Fitting a helical minibinder to ferrous iron transporter A

How can a small helical protein cover nonpolar side chains and exposed backbone while accommodating the charges around them? That is the problem posed by this site on ferrous iron transporter A from Pantoea, approached here with a 74-residue minibinder. All structures and binding outcomes below are computed rather than measured.

Target sequence: MLIKPGSQWRITGFRSDLSELFRRKLLSLGFVPGAVIDIVRFAPLGDPAEVRLSHSSYALRKAELAMLRLEAVDGGEQA

Starting binder: SLSPKQLAEEKSAARILKNFILEIRDDPKLSKAKKLELLGLIRKIVKRNPISEELRQELLSFLDEITKEVKAQN

Folding the sequences together gives this model.
């Protein structure tokens, strides 16, 4: 699935092999299943990504972003 | 009040979050203490997120119920 700048995604879960440490980090920042994130931009080499959650922006490495299960928010045809 | 699109997004988010809370309750790899810790983190998120007060109370009530069930395990 292509995650592009300007796209909006809903977190549906975490990968099953996510370490406890990374899960706690993500949850403590507010990256919880059900939350919506905006992909703002990627650094010049494609890592890290700037991700907006609520009113804050975070730098997530590709490895961290890959731990999120995501679905597109504006999937109107699935409604 | 929320637009129809925002309301649908809130309902979808709530369903997903409730499923995650149930997964924590039922995760055989998590100790009771770890389950309660994760539920506490989720409670803080629910309290601070910009969601409708009705949804917030629904989610907090659900969290209370599941926390009680986890405390009663073994």
């Amino acid at each position: 699935m292509l995650i592009k700048p300007g796209s909006q995604w809903r977190i549906t879960g975490f990968r099953s092999d996510l370490s406890e440490l990374f899960r706690r980090k993500l949850l403590s920042l507010g990256f919880v299943p059900g939350a919506v994130i905006d992909i703002v931009r990627f650094a010049p080499l494609g890592d890290p990504a700037e991700v907006r959650l609520s009113h804050s922006s975070y730098a997530l490495r590709k490895a961290e972003l890959a731990m999120l299960r995501l679905e597109a928010v504006d999937g109107g045809e699935q409604a | 009040s929320l637009s129809p699109k925002q309301l649908a997004e809130e309902k979808s988010a709530a369903r997903i979050l409730k499923n995650f809370i149930l997964e924590i309750r039922d995760d055989p790899k998590l100790s009771k203490a770890k389950k309660l810790e994760l539920l506490g983190l989720i409670r803080k998120i629910v309290k601070r997120n910009p969601i409708s007060e009705e949804l917030r109370q629904e989610l907090l009530s659900f969290l209370d119920e599941i926390t009680k069930e986890v405390k009663a395990q073994n």

Initially, the binder's first helix lays Ala13, Ile16 and Phe20 across a target surface that includes Phe14, Leu27, Val32, Pro33 and Gly34. Its second helix forms salt bridges with target Glu20 and Arg24. Each candidate is built on and compared with the reference, the best design so far.

Q: If I introduce K34E and L38I, does predicted binding go down?

A: No, it goes up, and both substitutions enter the reference. In the second helix, Lys34's salt bridge to target Glu20 gives way to a glancing contact between Glu34 and target Arg24, while Ile38 meets target Leu27 more firmly than leucine does. Binder Asp27 also pairs with target Arg23, and binder Leu30 reaches target Glu20. Charge matching and packing may both contribute.

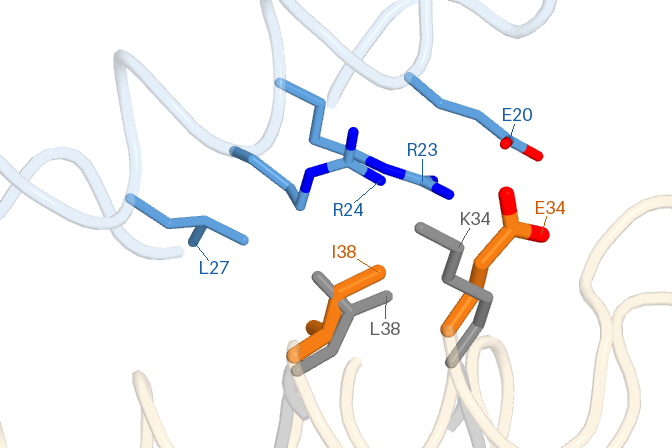
K34E and L38I, with old side chains in gray, new ones in orange, and target Glu20, Arg23, Arg24 and Leu27 in blue. Only one of the repeated predictions is pictured each time, with dashes for its possible hydrogen bonds; the description keeps to bonds found in a majority of the models.

Q: Would the L41F candidate be expected to bind better or worse than the reference?

A: Far worse. Leu41, in the second helix, grazes target Arg24, Leu27 and Ser28. With phenylalanine, the binder cannot be placed reliably. A rigid ring may be too bulky against this target helix, and leucine stays.

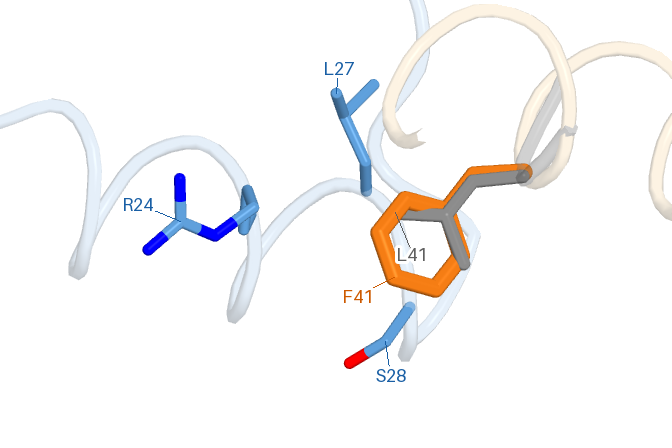
L41F overlaid on the earlier design's pose, beside target Arg24, Leu27 and Ser28.

Q: Were the binder to carry F20M, how would it fare?

A: It is predicted to fare far worse. Phe20, in the first helix, nestles against target Phe14, Leu27 and Pro33, whereas the methionine candidate has no dependable binding geometry. A flexible chain presumably cannot replace the ring's broad nonpolar face, so Phe20 remains.

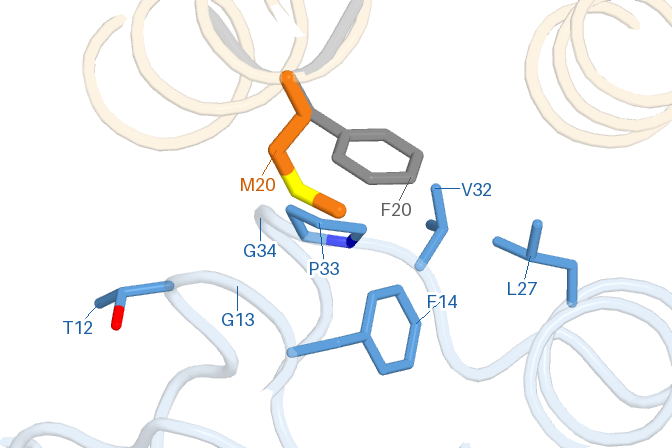
F20M overlaid on the earlier design's pose, near target Phe14, Leu27, Val32 and Pro33.

Q: Is K5R predicted to make the binder stickier?

A: No, likely unchanged, so lysine stays. Neither side chain makes lasting contact with the target from this spot early in the first helix.

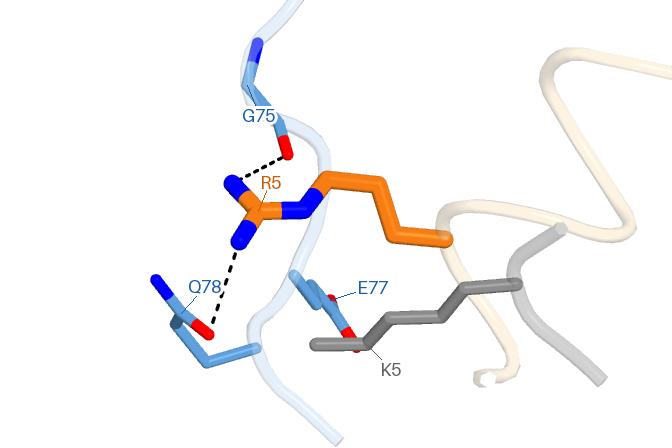
K5R with target Gly75, Glu77 and Gln78.

Q: Claim: the candidate with K5H and E34N is a better predicted binder than the reference. Agree or disagree?

A: Disagree; it is predicted to bind worse and is set aside. Binder Lys5 has no stable partner, Glu34 skims target Arg24, and the altered complex is too uncertain to interpret. Losing negative charge near arginine is a plausible cause, but histidine's role cannot be excluded.

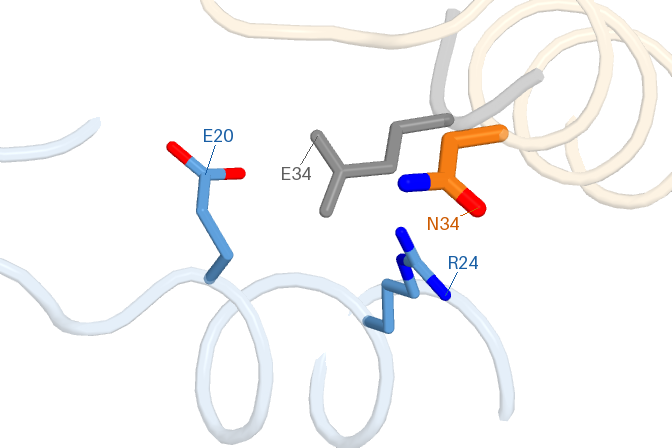
E34N with target Glu20 and Arg24.

Q: Does the I45A candidate retain, exceed or fall short of the reference's modelled binding?

A: It exceeds it by a wide margin and becomes the reference. Ile45, in the second helix, contacts target Gly30 and Val32; alanine keeps only Val32. Elsewhere, binder Leu17 gains target Pro33, and binder Arg48 and Asn49 hydrogen-bond to the target's Ser28 backbone and Ser54, respectively. The contacts gained earlier by binder Asp27, Leu30 and Ile38 disappear. A smaller side chain seems to let the binder settle differently against the target loop.

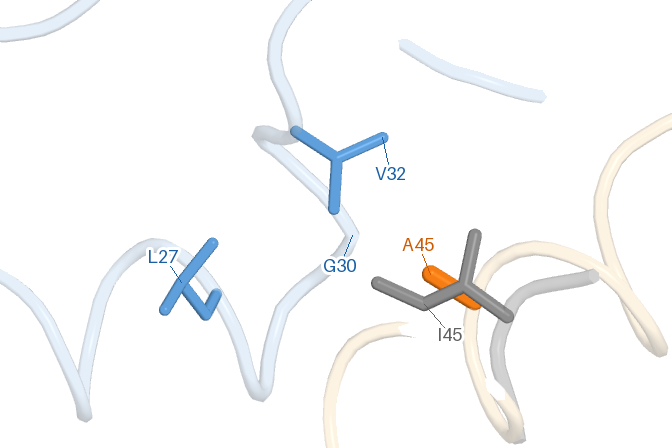
I45A with target Leu27, Gly30 and Val32.

Q: If I introduce N49M, does predicted binding go down?

A: No, it rises, and Met49 is carried forward. This binder loop position trades a hydrogen bond to target Ser54 for light contact with target Val32, Gly34 and Ala35. Binder Pro50 also leaves Ser54. Methionine may suit that nonpolar surface, though such faint contacts do not fully explain the gain.

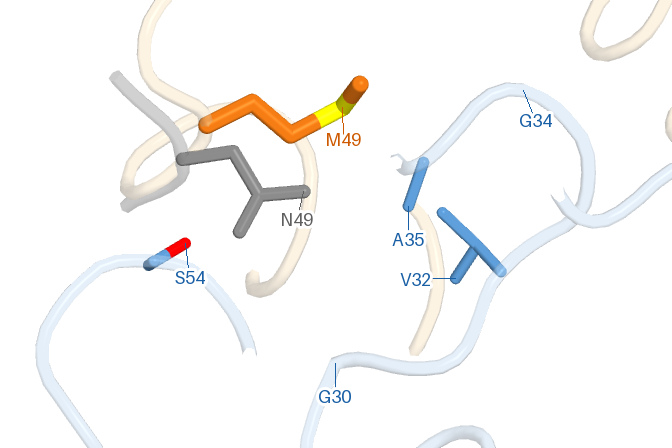
N49M with target Val32, Gly34, Ala35 and Ser54.

Q: Would a candidate combining I16E and I24A be expected to bind better or worse?

A: Far worse, so neither first-helix substitution is kept. Ile16 covers target Arg10, Thr12, Pro33 and Gly34; glutamate retains only Thr12 and Pro33 and sits near target Glu71. Ala24 loses isoleucine's slight contact with target Arg23. Charge repulsion and lost packing probably hurt, although the two substitutions are not tested separately.

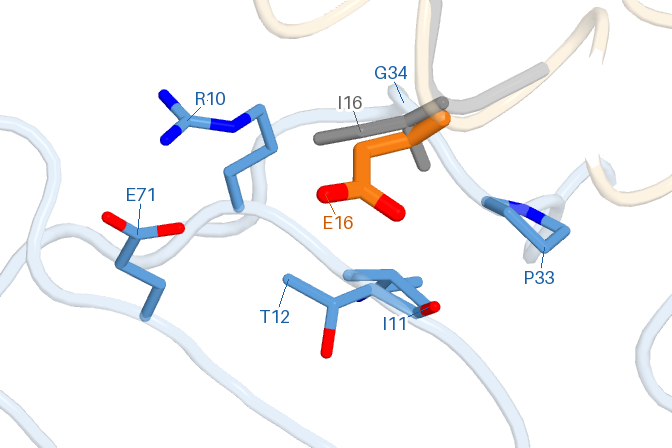
I16E with target Arg10, Thr12, Pro33, Gly34 and Glu71.

Q: Were the binder to carry L17V and A45Q, how would it fare?

A: The prediction is worse, and the reference stands. Leu17, in the first helix, rests on target Val32 and Pro33, while the shorter valine only brushes Pro33 and Gly34. Gln45 contacts target Gly30 and Val32 and hydrogen-bonds to the backbone of Leu27 and Ser28. Binder Asp27 regains target Arg23, but binder Ala13 and Leu41 lose target Gly34 and Arg24, respectively. The added polar contacts apparently fail to repay the lost packing, and either substitution could be responsible.

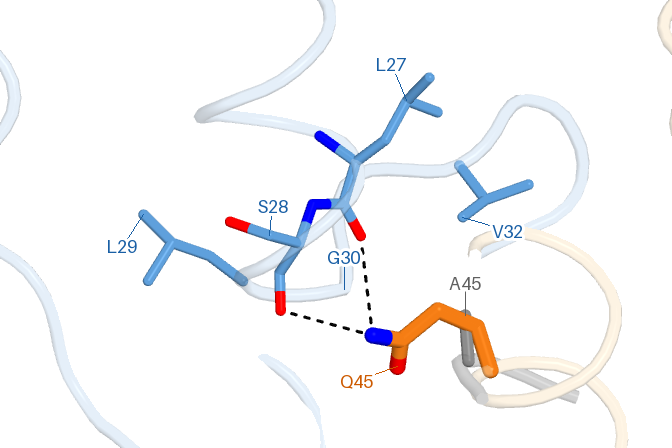
A45Q with target Leu27, Ser28, Gly30 and Val32.

Q: Is L30W predicted to make the binder stickier?

A: No, likely less sticky, so leucine stays. From a binder loop, Leu30 just reaches target Glu20 and Arg23, and tryptophan presses against both. More contact does not explain the decline; perhaps the ring shields these charges from water at a cost.

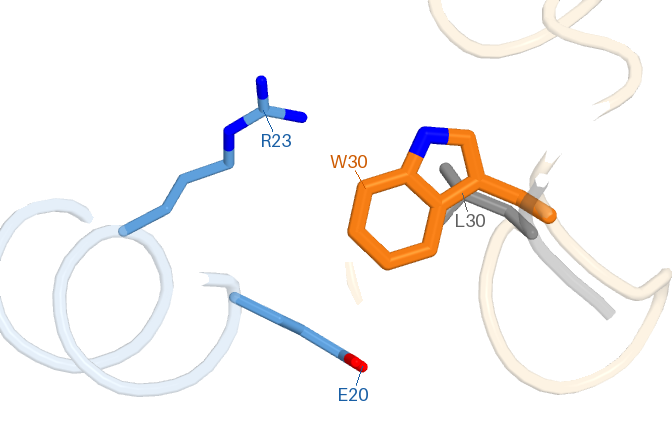
L30W with target Glu20 and Arg23.

Q: Claim: the L17R candidate is a better predicted binder than the reference. Agree or disagree?

A: Disagree; its computed binding is worse, and Leu17 remains. Arginine gives up leucine's contacts with target Val32 and Pro33, instead touching Gly34 and hydrogen-bonding to its backbone. It also approaches target Arg10. Binder Met49 replaces Ala45 against target Val32, and binder Pro50 regains target Ser54. Repulsion between the arginines and the loss of leucine's nonpolar cover may outweigh those gains.

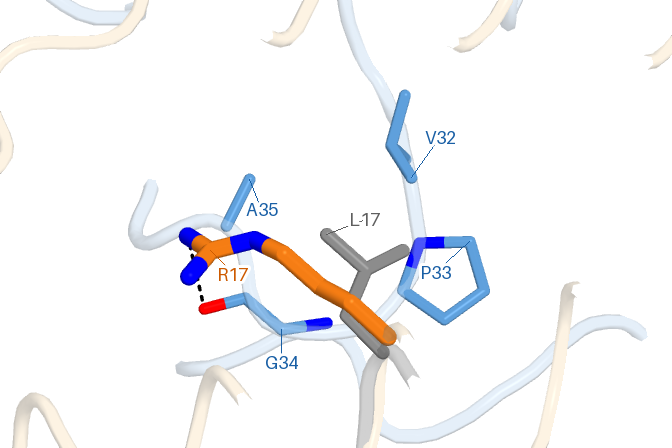
L17R with target Val32, Pro33, Gly34 and Ala35.

Q: Does the E37D candidate retain, exceed or fall short of the reference's modelled binding?

A: It retains it, leaving the reference unchanged. Glu37, in the second helix, lies along target Arg24 and forms a salt bridge with it. The shorter aspartate keeps only the bridge, suggesting that charge matters more than length.

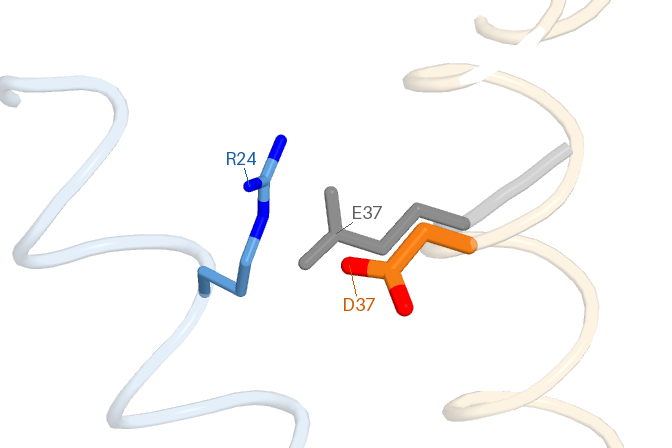
E37D with target Arg24.

Q: If I introduce I16Y, does predicted binding go down?

A: No, it holds steady, and Ile16 stays. Tyrosine preserves contact with target Arg10, Thr12 and Pro33, loses Gly34, and hydrogen-bonds to Glu71. These changes seem to balance. Unlike glutamate, tyrosine offers a large nonpolar surface and a donor for that acid.

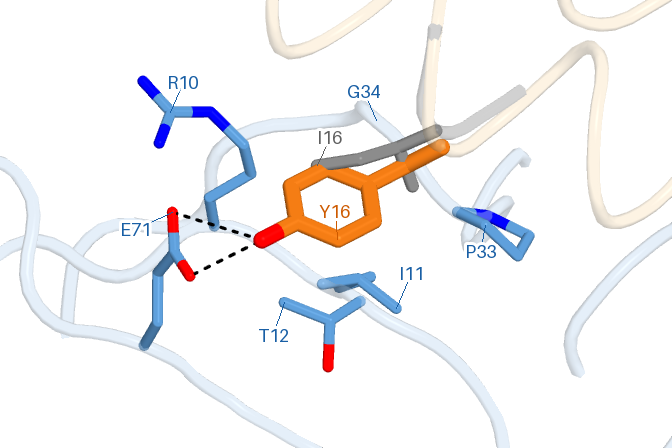
I16Y with target Arg10, Thr12, Pro33, Gly34 and Glu71.

Q: Would the E9F candidate be expected to bind better or worse?

A: Neither; about the same, so it is not adopted. Glu9, in the first helix, scarcely meets target Arg10 and Val73. Phenylalanine leans on both and on target Val36, while its backbone and binder Ser12 hydrogen-bond to Arg10. The contacts leave the lack of improvement unexplained.

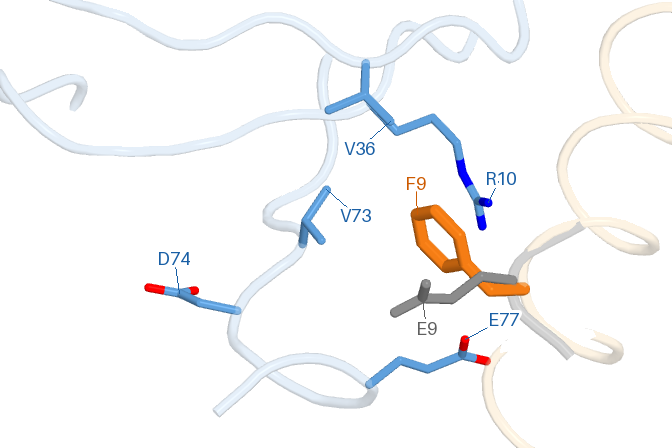
E9F with target Arg10, Val36 and Val73.

Q: Were the binder to carry F20I and E37Y, how would it fare?

A: Far worse in the prediction, and both are discarded. The pair removes the ring facing target Phe14, Leu27 and Pro33 as well as the acid paired with target Arg24, and no trustworthy arrangement emerges. F20M suggests that losing the ring could suffice, but Tyr37 may contribute.

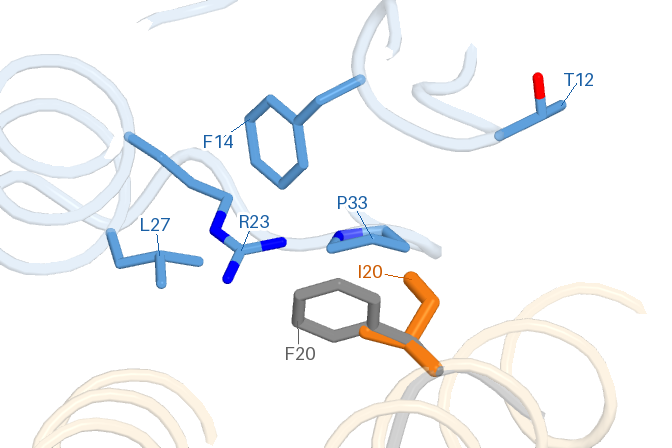
F20I overlaid on the earlier design's pose, near target Phe14, Leu27 and Pro33.

Q: Is L41M predicted to make the binder stickier?

A: No, likely unchanged, and leucine is kept. Leu41 now sits firmly against target Arg24, Leu27 and Ser28. Methionine does likewise, while binder Ala45 adds target Gly30. A flexible nonpolar chain apparently fits where phenylalanine does not.

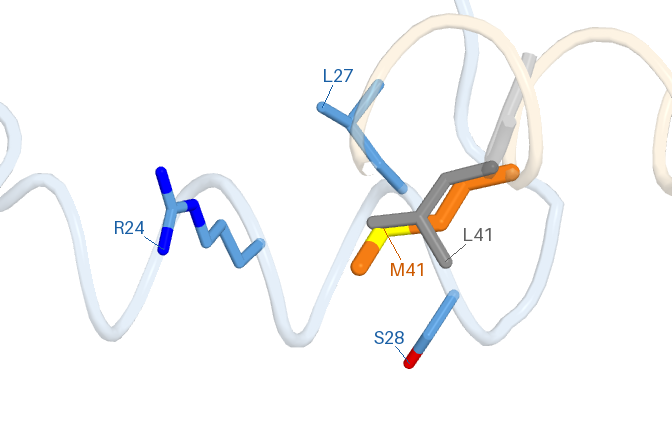
L41M with target Arg24, Leu27 and Ser28.

The best design overall carries K34E, L38I, I45A and N49M. It is predicted to bind far better than the starting binder, with a confidently modelled interface.

Final binder: SLSPKQLAEEKSAARILKNFILEIRDDPKLSKAEKLEILGLIRKAVKRMPISEELRQELLSFLDEITKEVKAQN

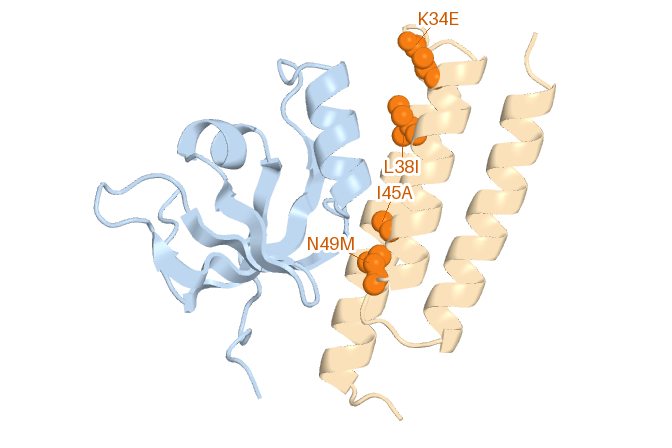
The final complex, with the target pale blue, the binder pale orange, and side chains that differ from the start as orange spheres.

For this target, the predictions favor a nonpolar first-helix face, with binder Ala13, Ile16 and Leu17 covering the target loop from Val32 to Gly34, and the Phe20 ring against target Phe14, Leu27 and Pro33. Position 16 also accepts tyrosine. On the second helix they favor a small residue at 45, leucine or methionine at 41, and acids at 34 and 37, both paired with target Arg24 in the final model. Binder Arg48 hydrogen-bonds to the target's Ser28 backbone, and methionine is preferred to asparagine at 49.

The predictions argue against removing the ring at binder position 20, adding large rings at 30 or 41, crowding position 45, or placing like charges near target Arg10 and probably Glu71. Extra contacts alone do not reliably improve computed binding.